# Side-chain swaps in a minibinder for a U-box domain-containing protein

The target was a U-box domain-containing protein from Pentapetalae, possibly a single domain of it.

Target sequence: MERNRENLAREGAVGGLIGYLSTAEIHKRSLAPMAMSAIENLLSVATAKDAIINHPSGVKAIVKMVFRVSDHQGSESAVNSLLLICSDSKSAREKAIVDGVLTQLLLLLQSQCNGRIKTKARMLLKLLRSMWNE

Starting binder: DRELDKVVEIALKVVDKEDGGDIEEEEEVDVEEFESAFEEDYELMLKEVEQDPDNTPEERKEQKKILEKDAKKAKKLLKKLR

Computed backbone of the complex, before any changes:
């Protein structure tokens, strides 16, 4: 089925984007926001979302993009991505917390980022709280 | 049981306090463990700024200043939970 080819191609792109983000801060931070935006767009596709969540470094790569010292480009895409995957997946929530998302969100909230990003960061923290109390 | 559970609880208290909401009744929150985890993450971020090959010495200094300012604000808020 042609859908399987498209899904497999998208899964290959996921692996490449996560691999890039896992090393982006060492090599080139200017391309990392575009890679994060691409990941956010791929999350609208269920097979790509599953590939990101199940990738050994996928959630960690997104968490590292939440707060960047150089600028906040990509922070909105990272928070949006986490809102999407953490709403649907308990394992993604657990991985994000283990990977330090709470530290990243605290730093982002104390930073000079715009209010729209801060609002989404607070939404993500409240989402994590709601799953905690259940 | 899990340290992760306590870290989440502390972070949510910080968010609620900043928004002016009441902090839920929590008797035994290990703020010291959360502060320790925060300090470790902060030190790793400083190391990444120091070792970024794309940064000039001037950019490196500015990024350290921003990170230290943001971390200081976060640490101050965490101390209010003690």
């Amino acid at each position: 089925m042609e859908r399987n080819r498209e899904n497999l191609a998208r899964e290959g792109a996921v692996g490449g984007l996560i691999g890039y983000l896992s090393t982006a801060e060492i090599h080139k931070r200017s391309l990392a926001p575009m890679a994060m935006s691409a990941i956010e767009n791929l999350l609208s596709v269920a097979t790509a979302k599953d590939a990101i969540i199940n990738h050994p470094s996928g959630v960690k790569a997104i968490v590292k993009m939440v707060f960047r010292v150089s600028d906040h480009q990509g922070s909105e895409s990272a928070v949006n991505s986490l809102l999407l995957i953490c709403s649907d997946s308990k394992s993604a929530r657990e991985k994000a917390i283990v990977d330090g998302v709470l530290t990243q969100l605290l730093l982002l909230l104390q930073s000079q980022c715009n209010g729209r990003i801060k609002t989404k960061a607070r939404m993500l923290l409240k989402l994590l709280r709601s799953m905690w109390n259940e | 049981d899990r340290e992760l559970d306590k870290v989440v609880e502390i972070a949510l208290k910080v968010v609620d306090k900043e928004d002016g909401g009441d902090i839920e009744e929590e008797e035994e929150v290990d703020v010291e463990e959360f502060e320790s985890a925060f300090e470790e993450d902060y030190e790793l971020m400083l190391k990444e700024v120091e070792q970024d090959p794309d940064n000039t010495p001037e950019e490196r200094k500015e990024q350290k200043k921003i990170l230290e300012k943001d971390a200081k604000k976060a640490k101050k808020l965490l101390k209010k939970l003690r």

Every structure and outcome here was predicted by computer, and none was measured.

## Round 1: D41Q/Q63E/D70I

With D41Q/Q63E/D70I, the binder ranked about level with the start, which remained the template. The swaps removed acids from helices 2 and 3 and added another on helix 3. Neither design could be placed reliably on the target, so contacts offered no explanation.

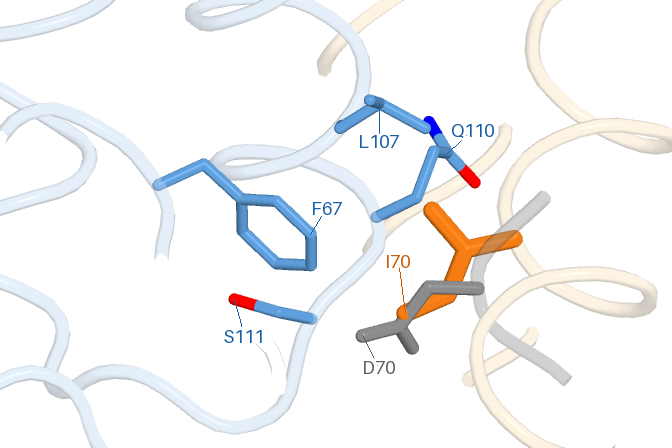
D70I near target F67, L107, Q110 and S111, with the old side chain gray, the new one orange and target residues blue. Here and below, any dashes link polar atoms that lie close in one sampled model; the description keeps to bonds found in a majority of the models.

## Round 2: E18R/F38V/L77V

E18R/F38V/L77V came out behind in the prediction and was dropped. It reversed a charge on helix 1 and shrank hydrophobic side chains on helices 2 and 3. With placement still uncertain, the cause was unclear.

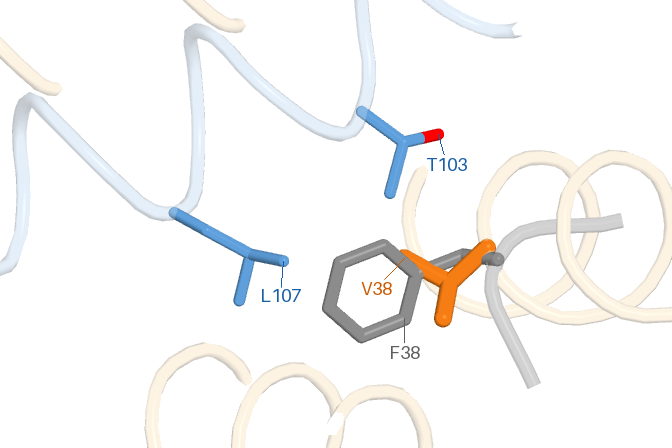
F38V with target T103 and L107.

## Round 3: K47Q/I66K/D70I

K47Q/I66K/D70I ranked higher and became the template, now with a defined binding pose. On binder helix 3, I70 nestled against target F67, L107, Q110 and S111, a partly hydrophobic patch likely to suit isoleucine better than aspartate. Binder K66 lay against target V69 and hydrogen-bonded to its backbone, while binder Q47 made no lasting contact. D70I had brought no gain in round 1, so its companions evidently mattered.

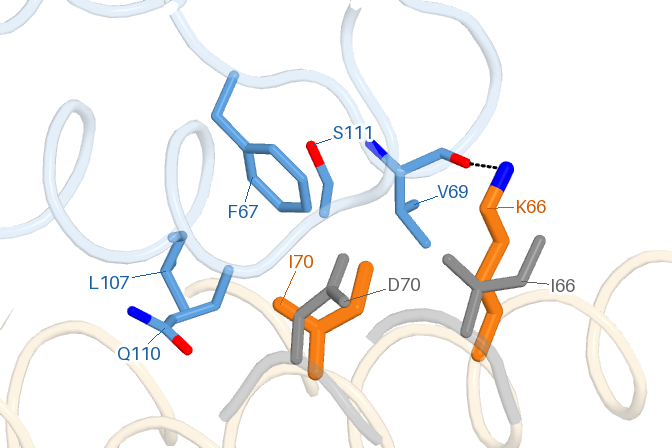
D70I and I66K with target F67, V69, L107, Q110 and S111.

## Round 4: A11Y/V15L/D52T

A11Y/V15L/D52T was predicted to be damaging and was discarded. On binder helix 1, A11 had grazed target L125, and V15 had met target L109 and R122. The binder's loop residue D52 had rested on target H27. The pose became unreliable, perhaps because larger side chains crowded helix 1.

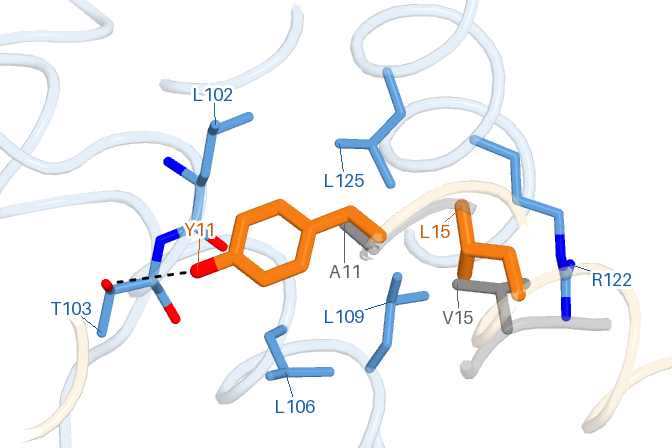
V15L and A11Y with target L102, T103, L106, L109, R122 and L125.

## Round 5: F34Y/K66R

The pair F34Y/K66R ranked lower and was not kept. No dependable pose survived these conservative swaps. F34, on binder helix 2, had leaned on target L106, where an added hydroxyl might be costly to bury. Alternatively, arginine may not have reproduced lysine's hydrogen bond to the target V69 backbone.

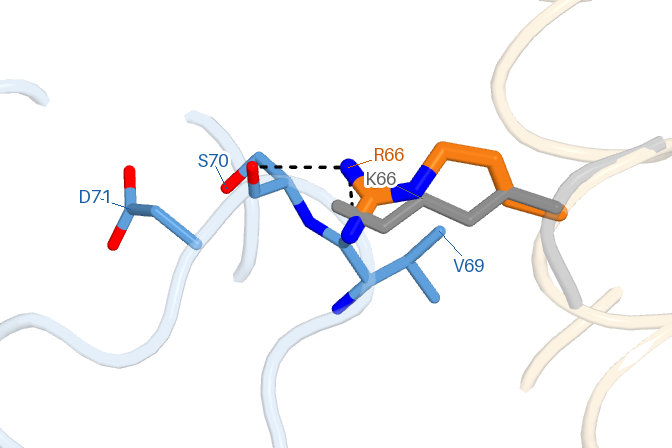
K66R with target V69, S70 and D71.

## Round 6: L4S/E18G/F38K

L4S/E18G/F38K fell far behind in the prediction, leaving the template unchanged. Binder L4 had touched target I97, binder E18 had formed a salt bridge with target K118, and binder F38 had covered target T103, L106 and L107. Losing hydrophobic surface, putting a charge beside leucines and adding helix-weakening glycine could each explain why the pose was lost.

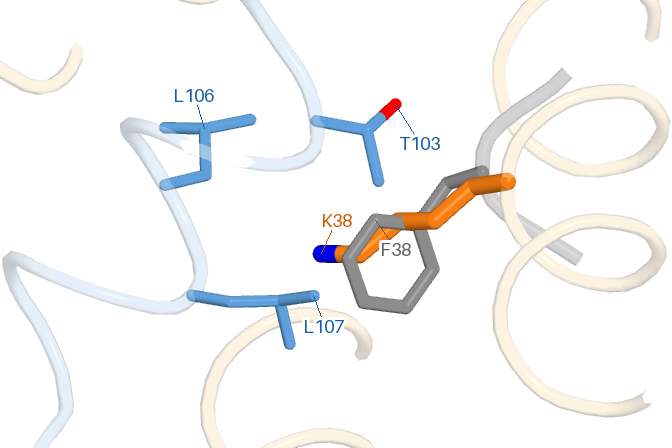
F38K with target T103, L106 and L107.

## Round 7: F38L/E48I/L67I

F38L/E48I/L67I ranked much lower and was set aside, with no trustworthy pose. Leucine stayed hydrophobic but may have covered target T103, L106 and L107 less well than the ring. E48I removed a salt bridge to target K64, along with a possible repulsion from target E25. L67I changed the shape of a side chain that had met target F67.

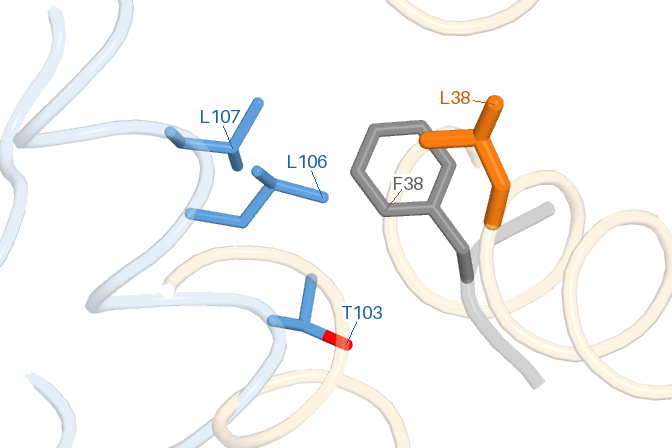
F38L with target T103, L106 and L107, the variant laid onto the earlier design's pose.

## Round 8: D16N/M45Q/I70V

The prediction put D16N/M45Q/I70V behind the template, which stayed. Binder D16 had paired with target R122, while binder M45 and I70 had both contacted target F67 and L107. The swaps neutralized the acid and reduced hydrophobic cover of that shared patch, either of which might account for the now uncertain placement.

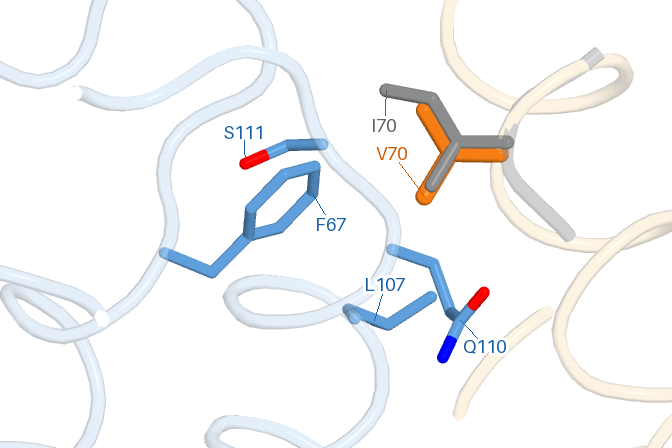
I70V with target F67, L107, Q110 and S111.

## Round 9: A37L/D52I/A74F

A37L/D52I/A74F was predicted to be severely damaging and was dropped. Binder A37 had brushed target T103, and binder A74 had sat against target L106, so much bulkier replacements may not have fitted. D52I also put a hydrophobic group where the acid had met target H27. No reliable pose remained to distinguish these effects.

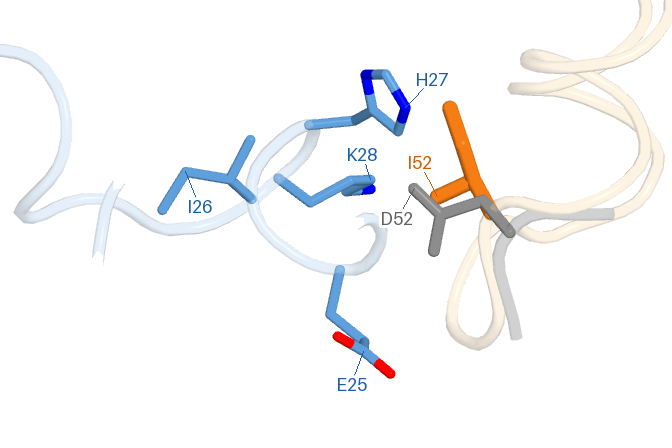
D52I with target E25, I26, H27 and K28.

## Round 10: D5E/Q63E/A74V

D5E/Q63E/A74V came out ahead in the prediction and was carried forward. Binder V74 kept alanine's contact with target L106 and also reached L107 and Q110, suggesting room for modest growth. Binder E63 stayed against target V69 and gained a salt bridge to K28. Binder E5 met target W132, whereas aspartate had only skimmed R129. Elsewhere, binder K73 reached target Q110, and binder F38 lost target L106.

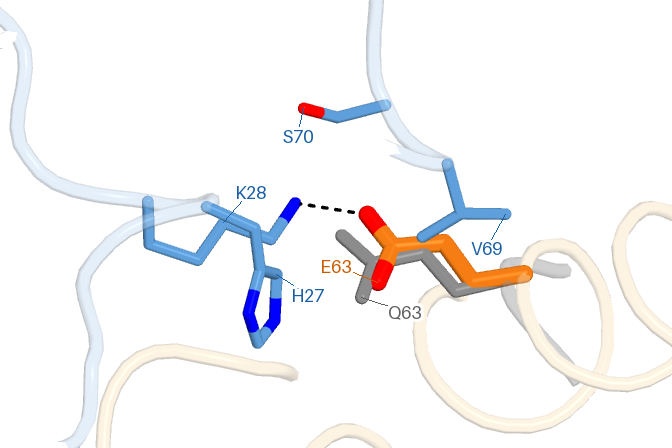
Q63E with target H27, K28, V69 and S70.

## Round 11: F38I/V74N/L77T

F38I/V74N/L77T ranked far lower and was discarded, its placement uncertain. Isoleucine replaced the ring over target T103 and L107, and asparagine brought a polar amide to where valine had met target L106, L107 and Q110. Both plausibly spoiled hydrophobic packing. Binder L77, which had only grazed target Q110, seemed a less likely cause.

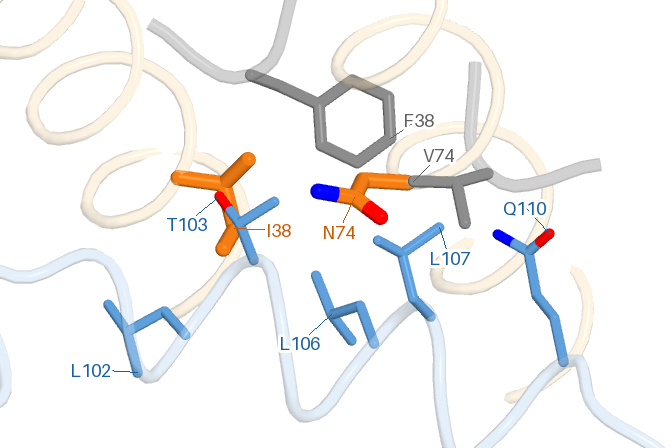
V74N and F38I with target L102, T103, L106, L107 and Q110.

## Round 12: V7Q/L12E

V7Q/L12E was predicted to be advantageous and became the template. Binder E12 kept leucine's contacts with target L125 and R129, lost K126, and added a salt bridge to R129. Glutamate could suit this site by offering both a short carbon chain and a charge. Binder Q7 only brushed target I97 and L102, where valine had pressed on L102. Binder L4 and E9 also gained contacts with target E94 and R129, respectively.

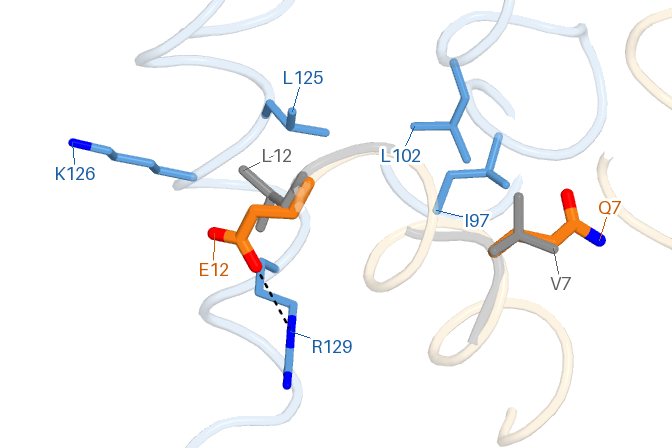
L12E and V7Q with target I97, L102, L125, K126 and R129.

## Round 13: L4K/D19H/F38Y

L4K/D19H/F38Y ranked lower and was not kept. Binder K4 retained target I97 and W132 but lost E94. Binder H19 still met target R122, with a hydrogen bond replacing the salt bridge. Binder Y38 held target T103 but lost L107, and binder E12 slipped off target L125. Thinner hydrophobic contact and weaker charge pairing may both have contributed.

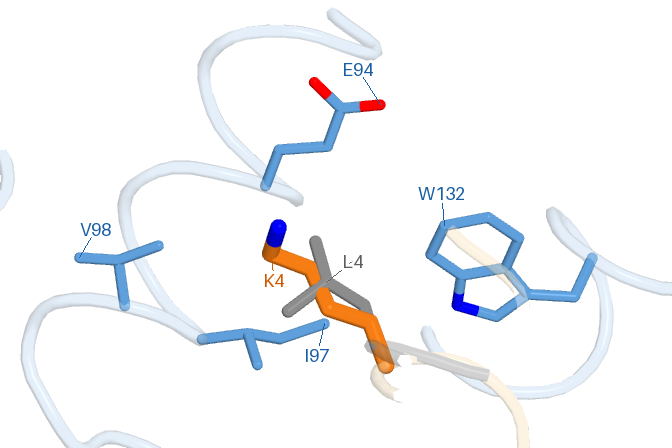
L4K with target E94, I97, V98 and W132.

## Round 14: D1S/D41Q/L44E

D1S/D41Q/L44E moved ahead in the prediction and was adopted. On binder helix 2, Q41 preserved aspartate's contact and hydrogen bond with target T103, and also reached G100, donating a hydrogen bond to its backbone. That made it the likeliest contributor, although it had brought no gain among round 1's swaps. Binder position 1 remained peripheral, near target W132, and position 44 made no persistent contact before or after.

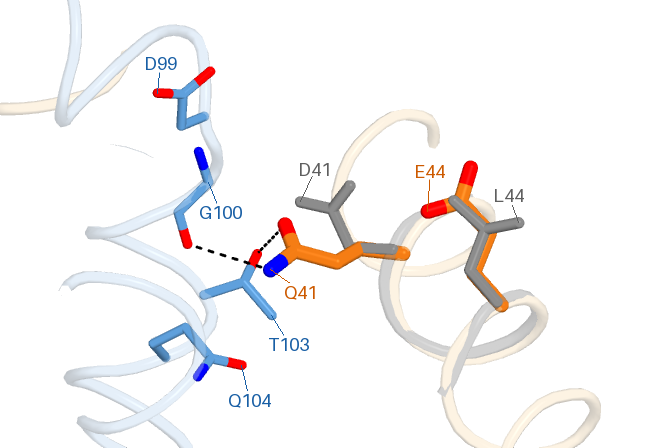
D41Q and L44E with target D99, G100, T103 and Q104.

## Round 15: E5R/E9R/E48S

E5R/E9R/E48S was predicted to be tolerated, ranking about the same, so the template stayed. Binder R5 lay against target W132 as glutamate had, while binder R9 lost the contact and salt bridge with target R129. Binder S48 touched target I26, giving up both the K64 salt bridge and the unfavorable closeness to E25. Those bridges may have been dispensable, or their loss offset.

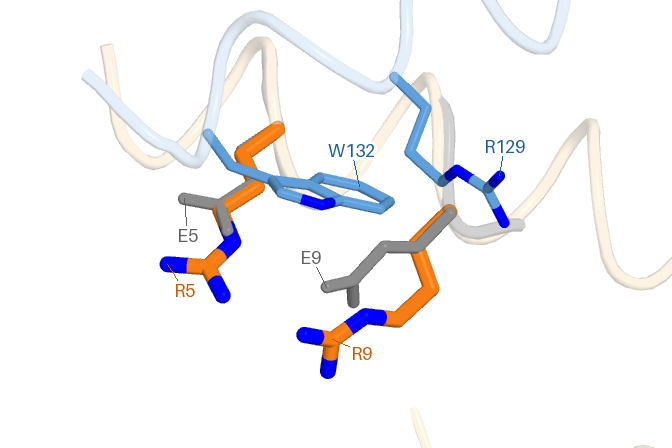
E5R and E9R with target R129 and W132.

## Round 16: L4F/Q7I/E48Y

L4F/Q7I/E48Y ranked far below the template and was dropped. Binder F4 kept target I97 and W132 but lost E94 and V98, while binder I7 sat more firmly on target L102. Binder Y48 met target H27 instead of pairing with K64. Binder E12 lost target L125 and binder Q41 lost target G100, suggesting that the new side chains had shifted the binder.

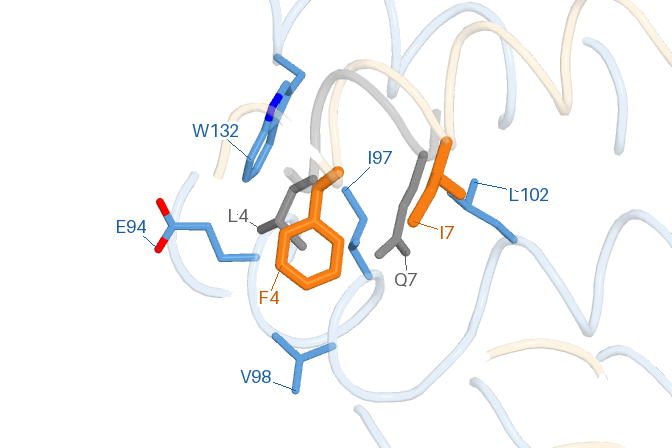
L4F and Q7I with target E94, I97, V98, L102 and W132.

## Round 17: E12W/E63L/I70M

E12W/E63L/I70M came out roughly even in the prediction and did not replace the template. Binder W12 traded the salt bridge for contact with target K126, keeping L125 and R129. Binder E63 had by now touched only target V69, and leucine added S70. Binder M70 kept target F67, Q110 and S111 but lost L107, while binder V74 lost target L107 and Q110. Gains and losses may have cancelled.

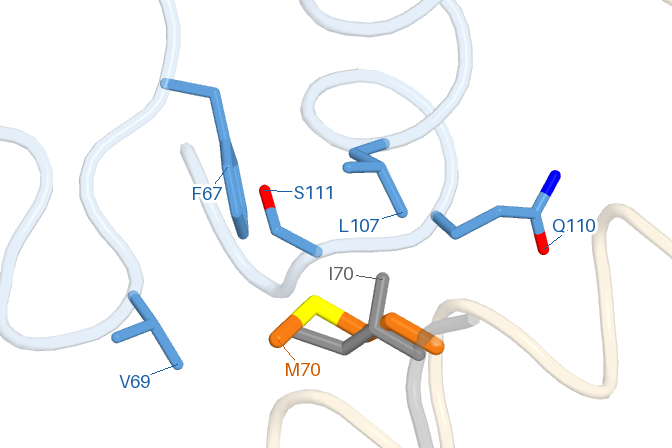
I70M with target F67, V69, L107, Q110 and S111.

## The resulting design

The best design was the template from round 14, combining the swaps of rounds 3, 10, 12 and 14. It ranked far higher than the start, and its interface was predicted with confidence.

Final binder: SRELEKQVEIAEKVVDKEDGGDIEEEEEVDVEEFESAFEEQYEEMLQEVEQDPDNTPEERKEEKKKLEKIAKKVKKLLKKLR

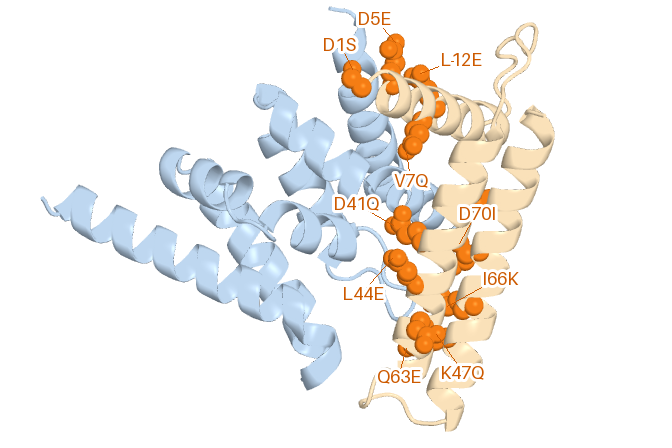
The whole final complex, with the target pale blue, the binder pale orange and side chains that differ from the start as orange spheres.

## What the target wants from a binder

The predictions favored closely fitted hydrophobic side chains across target L102, L106, L107 and F67, supplied by binder F34, F38, M45, L67, I70 and V74. Every set that replaced F38 ranked lower. Position 74 did best with valine, and position 70 tolerated methionine. On helix 1, binder L4 and V8 covered the patch around target I97 and W132, while the compact A11 and V15 met target L102 and L125, respectively.

Around this core, the predictions favored hydrogen-bond donors for the target backbone: binder Q41 for G100 and binder K66 for V69. Binder acids paired with target arginines, D19 with R122 and E9 and E12 with R129, although positions 9 and 12 could each change without a net penalty.

The predictions argued against polar groups at binder positions 4, 34, 38, 45 and 74, and against large side chains at 11, 37 and 74 or a ring at 4. Because swaps always came in groups, each of these preferences remained an inference.